Mutations in a nanobody designed against a NIPSNAP domain-containing protein

The target was a NIPSNAP domain-containing protein from Pseudomonadota: MTRLVEIRTYRLKPGVAEAFHHAVHTVAVPMLKSRNMDVVAYGHSDHEEATYYLIRSYASRAALEAEQDAFYGSSEWKNGPRAELVDRIETYMNTLIWLSEDAIISMRELNKA

The starting nanobody, numbered sequentially along its chain, was: DVQLVESGGGSVQAGGSLRLSCAASGKTGLLKAMGWFRQAPGKEREGVAAGTRDGEKTYYADSVKGRFTVSLDNAENTVYLQMNSLKPEDTALYYCAAQDMGQHSLYEEDSFNYWGQGTQVTVSS

Predicted starting complex, target first:
Amino acid sequence: MTRLVEIRTYRLKPGVAEAFHHAVHTVAVPMLKSRNMDVVAYGHSDHEEATYYLIRSYASRAALEAEQDAFYGSSEWKNGPRAELVDRIETYMNTLIWLSEDAIISMRELNKA
Amino acid sequence: DVQLVESGGGSVQAGGSLRLSCAASGKTGLLKAMGWFRQAPGKEREGVAAGTRDGEKTYYADSVKGRFTVSLDNAENTVYLQMNSLKPEDTALYYCAAQDMGQHSLYEEDSFNYWGQGTQVTVSS
């Protein structure tokens, strides 16, 4: 079966990539997972500094919108890590593609080095 | 941070028109959508009209469809509300609101991160 995969790429302010990753890894990703959202992979991209990726999967476009509205509208996000993370981002782009479960399983290996 | 400043409010007779403007300043590069909410005396704030900056989605409340038009000028980081055929029930404080990269609903208050101070629209019989 297929799932909708969001590939989000961030361009970060100069010099903040390690701090951004720390907040994503220790705060944002655990928070996303606690809401049963599927974080497939995340990390520094293979660019010169200041580029970062976050890959998530969803059952559908409607599920993506509902889950993200619930998470990003929550007081836990807004009063927690939002300001620290958003302040470090210069721009972003989302790409939405449908992938098989097997492709997603393989993609999770990005974080198993 | 993002600051939103509304203008264009005022008083008008029923059947008239007004055009509201709202300029965003500050860290506007992450903004995904802009729009308008309103609050009449004694009522909860409600979504009026909003649109995504890429033009993919637009929302209008049923009560304003066909009379109001929302439009965005991305080069000026400005959202407009053209209000035609105004009725006394359109009297309210109108707020500009903006949504960043993680949110999708164009009508729910919690899906908007940034708010203006509001501009008064009064429609007399």

All structures and changes in binding described here are computational predictions, not experimental observations.

Mutant 1 carried Y114I in the nanobody's CDR3, where Tyr114 had hydrogen-bonded to Arg82 on a target helix. The modelled interface deteriorated sharply, and the starting sequence remained the working design. No reliable complex emerged, suggesting that a branched aliphatic side chain could not stand in for the ring beside this arginine.

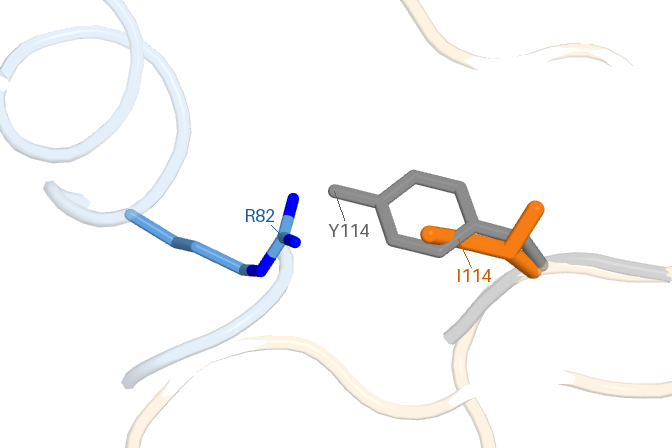
Y114I overlaid on the earlier pose near target Arg82, with the old side chain gray, the new one orange and target residues blue. Only one of the repeated predictions is pictured each time, with dashes for its possible hydrogen bonds; some don't hold up in repeat predictions, and the text doesn't count them.

Mutant 2 introduced G102N at a CDR3 glycine that only grazed target Arg8, Gln68, Asp69 and Tyr72. The change was predicted to be highly advantageous and entered the working design. Asn102 hydrogen-bonded to Arg8 and rested against Tyr72, so a small amide probably filled unused space while supplying a polar partner. Nanobody Met101 also gained packing against Arg8, although its Leu30 lost packing against target Tyr92.

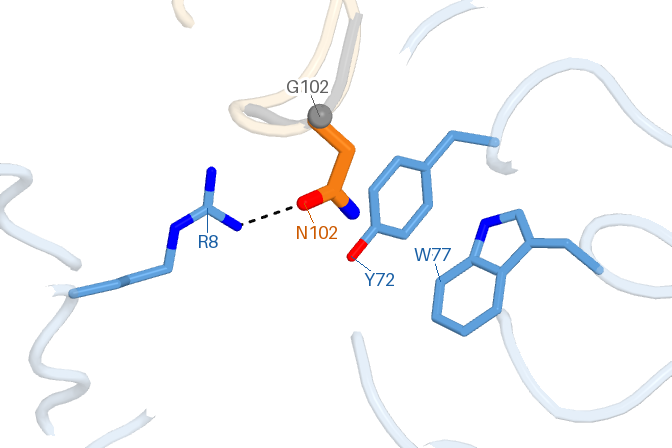
G102N with target Arg8, Tyr72 and Trp77.

Mutant 3 combined G29L and H104Y. Gly29, in CDR1, had lightly brushed target Glu90, Thr91 and Tyr92. His104, in CDR3, had packed against target Glu65 and Asp69, hydrogen-bonding to Gln68 and, through its backbone, to Asp69. The pair was expected to hurt severely and was discarded. The model found no convincing pose, and either larger side chain could have been responsible.

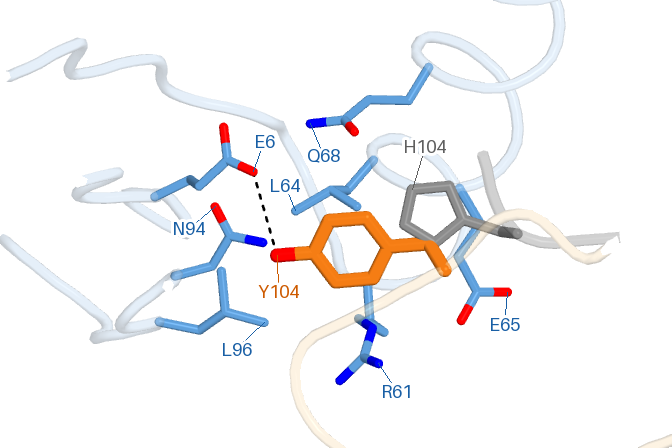
H104Y with target Glu6, Arg61, Leu64, Glu65, Gln68, Asn94 and Leu96.

In mutant 4, S111L replaced a CDR3 serine that made only marginal contact with target Asp69 in the working design. It was predicted to be very damaging, and serine stayed. The complex could not be modelled with confidence; leucine may have been a poor neighbour for a carboxylate that a hydroxyl could hydrogen-bond to.

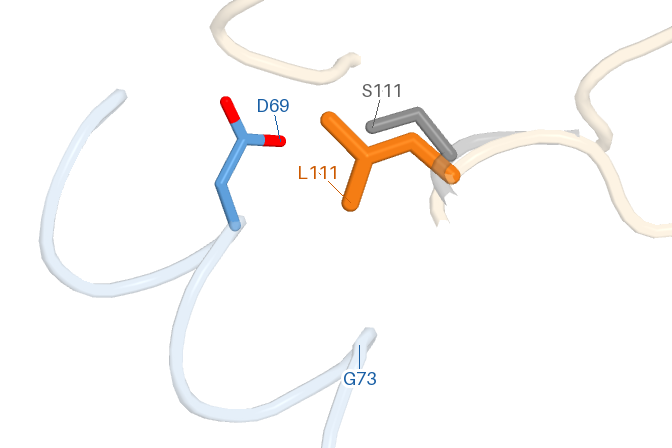
S111L overlaid on the earlier pose near target Asp69 and Gly73.

Mutant 5 paired D100G with S105R in CDR3. Asp100 had formed a salt bridge with target Arg82, and the backbone of Ser105 a hydrogen bond with target Asp69. The modelled interface deteriorated greatly, so neither was kept. With no dependable pose, removal of the salt bridge and crowding by arginine were both plausible causes.

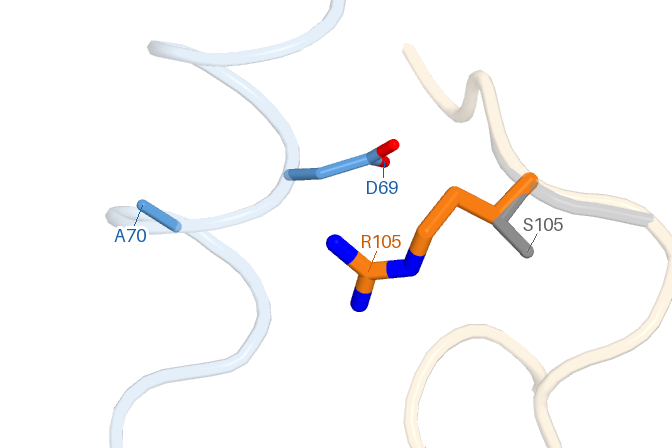
S105R overlaid on the earlier pose near target Asp69 and Ala70.

Mutant 6, Y114W, altered the tyrosine that hydrogen-bonded to target Arg82. It was predicted to be tolerated, with essentially no change, and the working design kept tyrosine. Trp114 made only slight contact with Arg82. The hydrogen bond therefore appeared dispensable, and the contrast with isoleucine suggested that an aromatic ring mattered more.

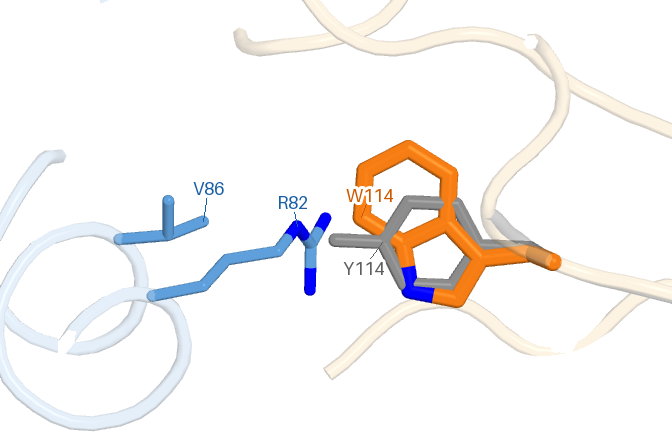
Y114W with target Arg82 and Val86.

Mutant 7 carried G29L alone, at the glycine skimming target strand residues Glu90 to Tyr92. This was expected to hurt badly and was not retained. No credible pose was obtained, perhaps because leucine was too bulky to lie against the strand. This mutation could account for the result of mutant 3, leaving the effect of H104Y unresolved.

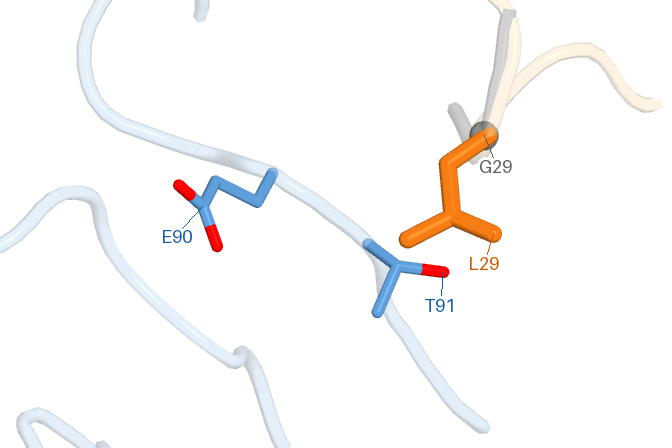
G29L overlaid on the earlier pose near target Glu90 and Thr91.

Mutant 8 joined K57I in CDR2 with N113A in CDR3. Lys57 had been salt-bridged to target Glu65, while Asn113 lay against target Arg82. The combination was predicted to be severely damaging and was dropped. Its placement on the target was uncertain. Both mutations put nonpolar groups beside charged residues, but their effects could not be separated.

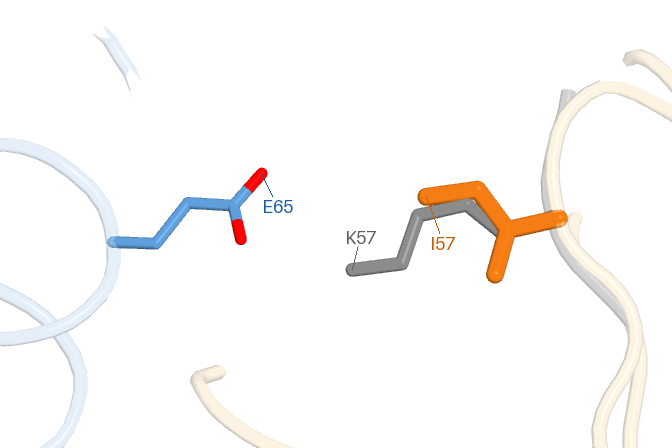
K57I overlaid on the earlier pose near target Glu65.

Mutant 9 comprised G29S and D110N. Gly29 had scarcely met the target's Glu90 to Tyr92 strand, and Asp110, in CDR3, had a backbone hydrogen bond to target Lys78. The modelled interface improved, and both mutations joined the working design. Ser29 hydrogen-bonded to the backbone of Glu90, apparently small and polar enough to fit where leucine had not. Asn110 kept the backbone bond, packed against target Gly73, and added hydrogen bonds to Lys78 and the Gly73 backbone. Nanobody Leu30 regained its packing with Tyr92, and nanobody Asp1 no longer lay near the like-charged target Asp87. Either mutation, or both, could have supplied the benefit.

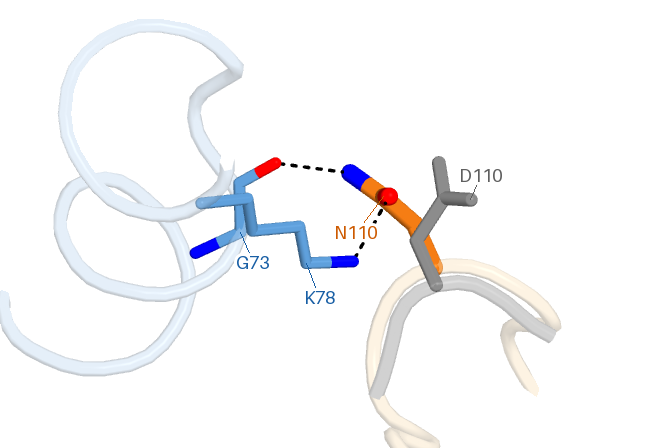
D110N with target Gly73 and Lys78.

Mutant 10 contained N102W and S105Y. Asn102 had engaged target Arg8 and Tyr72, and the Ser105 backbone had bonded to target Asp69. A large deterioration of the modelled interface followed, and the working design was unchanged. No trustworthy complex was produced, possibly because one or both rings overfilled sites occupied by small polar residues.

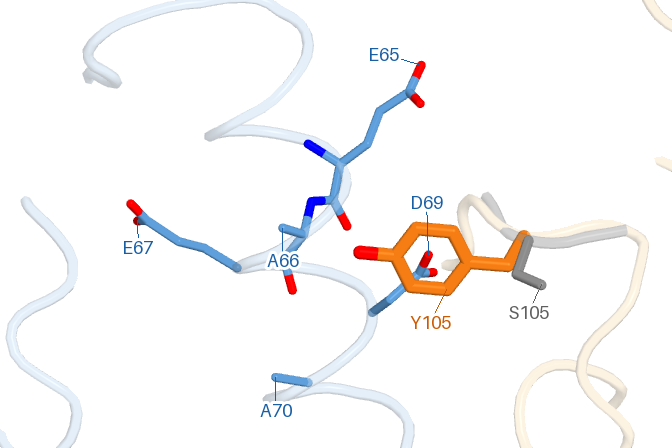
S105Y overlaid on the earlier pose near target Glu65, Ala66, Glu67, Asp69 and Ala70.

Mutant 11 brought together Q103G and N113D in CDR3, where Gln103 had packed against target Tyr72 and Asn113 against target Arg82. The pair was expected to help and became part of the working design. Gly103 gave up the tyrosine contact and only grazed target Asp69, whereas Asp113 kept its packing and added a salt bridge to Arg82. Nanobody Ser111 now hydrogen-bonded to Asp69, and the backbone of nanobody Phe112 to target Lys78. Charge pairing was a plausible reason, although glycine might also have let the loop settle.

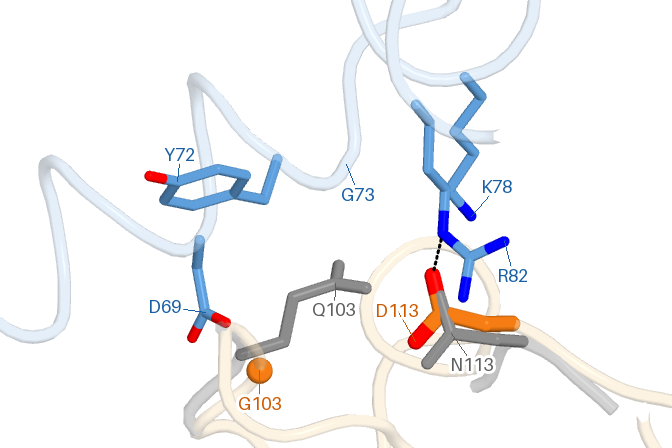
Q103G and N113D with target Asp69, Tyr72, Gly73, Lys78 and Arg82.

In mutant 12, N102G and S111I replaced the asparagine contacting target Arg8 and Tyr72 and the serine bonded to target Asp69. They were predicted to be damaging and were not adopted. Gly102 barely reached target Gln68 and Tyr72, while Ile111 lay against Asp69 without hydrogen-bonding. The Phe112 backbone bond to target Lys78 also disappeared. The lost polar contacts probably outweighed gains elsewhere, such as nanobody Met101 packing against target Ile89.

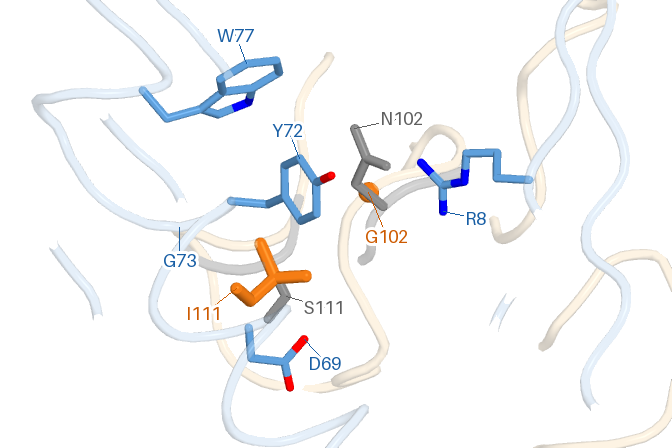
N102G and S111I with target Arg8, Asp69, Tyr72, Gly73 and Trp77.

Mutant 13 combined H104N and D113M. His104 had contacted target Glu65, Gln68 and Asp69, and Asp113 had paired with target Arg82. The modelled interface deteriorated markedly, and both were rejected. Asn104 preserved the histidine's hydrogen bonding but lost packing against Asp69. Met113 touched Arg82 without a salt bridge, and nanobody Phe112 lost its backbone bond to target Lys78. Reduced packing and lost charge pairing may both have contributed.

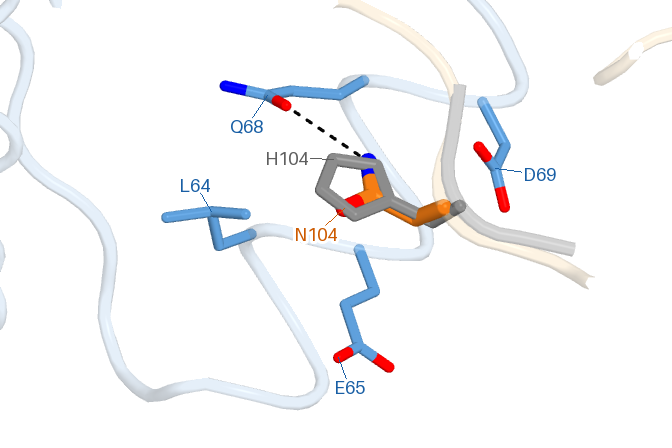
H104N with target Leu64, Glu65, Gln68 and Asp69.

Mutant 14 carried N102G alone, removing the side chain that met target Arg8 and Tyr72. The reversion was expected to hurt, and asparagine was retained. Gly102 made only faint contact with target Gln68 and Tyr72, and nanobody His104 lost packing against Asp69. New contacts from nanobody Met101 to target Tyr10 and Ile89 evidently did not compensate. This supported a direct role for Asn102 and meant that mutant 12 showed no clear cost of Ile111.

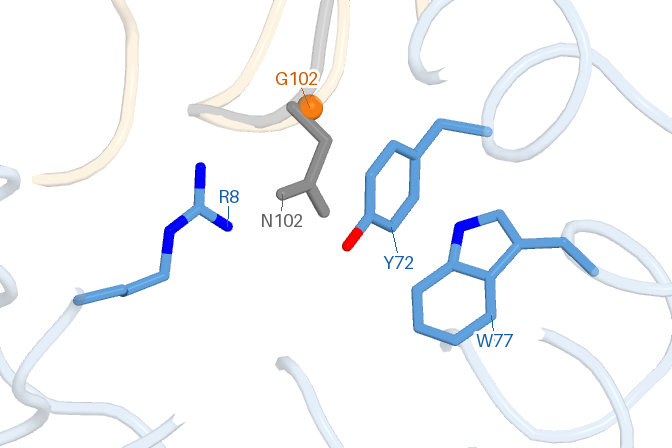
N102G with target Arg8, Tyr72 and Trp77.

Mutant 15 paired H104Y with N110D. His104 had sat against target Glu65, Gln68 and Asp69, while Asn110 had packed against target Gly73 and bonded through its backbone to Lys78. The result was predicted to be highly damaging, and neither was carried forward. Tyr104 lay further along the helix, against Asp69, Tyr72, Gly73 and Lys78, and hydrogen-bonded to Lys78, which Asp110 now hardly reached. Backbone bonds from nanobody Met101 to target Arg8 and from Ser105 to target Asp69 vanished. Despite a new salt bridge between nanobody Glu56 and target Arg61, the shifted loop appeared to fit less well.

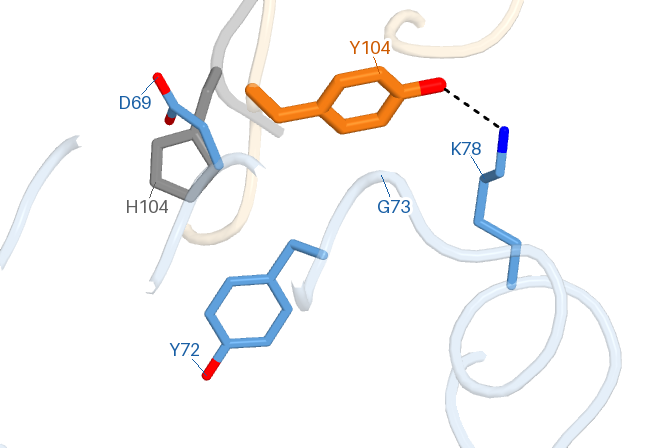
H104Y, with the old nanobody overlaid on the new pose, near target Asp69, Tyr72, Gly73 and Lys78.

Mutant 16 combined N102G and D113N, at residues that had engaged target Arg8 and Tyr72, and target Arg82, respectively. The modelled interface deteriorated, and the working design stood. Gly102 lost the bond to Arg8, Asn113 kept its packing but not the salt bridge, and nanobody Phe112 again lost its bond to target Lys78. Because N102G alone was similarly unfavorable, the value of the salt bridge remained uncertain.

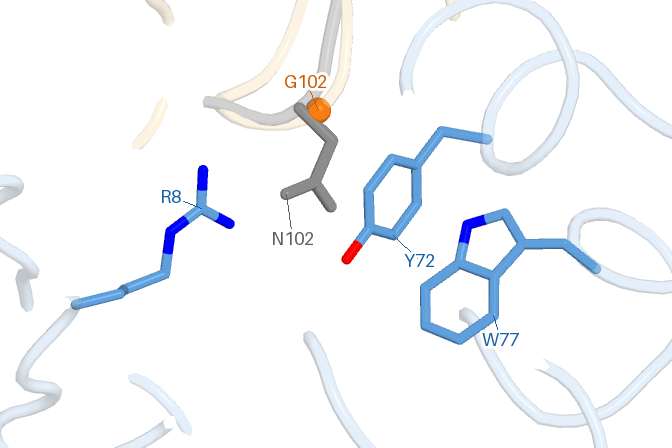
N102G with target Arg8, Tyr72 and Trp77.

The best design overall was mutant 11, carrying G29S, G102N, Q103G, D110N and N113D, with a confidently modelled interface predicted to be far better than the starting one: DVQLVESGGGSVQAGGSLRLSCAASGKTSLLKAMGWFRQAPGKEREGVAAGTRDGEKTYYADSVKGRFTVSLDNAENTVYLQMNSLKPEDTALYYCAAQDMNGHSLYEENSFDYWGQGTQVTVSS

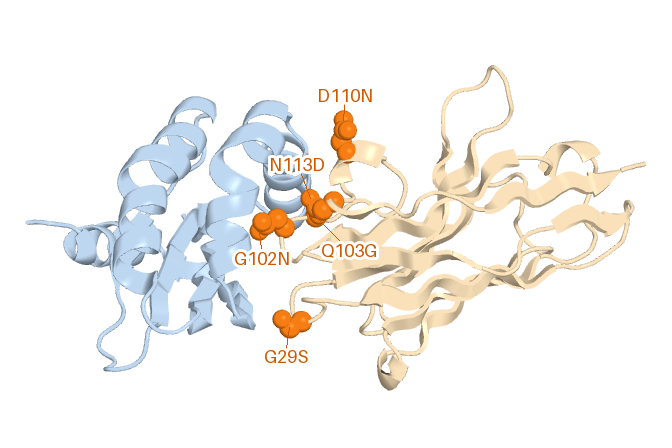
The final complex, with the target pale blue, the nanobody pale orange and side chains differing from the start as orange spheres.

Overall, the predictions favored a compact, largely polar CDR3 against the target's helices. The clearest preference was for asparagine at nanobody position 102, bridging target Arg8 and Tyr72. His104, Ser105 and Ser111 gathered around target Asp69, the backbones of Asn110 and Phe112 held target Lys78, and Asp100 and Asp113 paired with target Arg82, beside an aromatic residue at position 114. Along the target's strands and adjoining loop, nanobody Leu30 and Met101 provided hydrophobic packing against Tyr92, while Lys27 and the small Ser29 hydrogen-bonded to the backbone.

The predictions disfavored leucine at nanobody positions 29 and 111, isoleucine at 114 and glycine at 102. Bulky residues at 102 and 105, replacement of His104, and removal of the acidic groups facing Arg82 also appeared best avoided, although that evidence came only from paired mutations.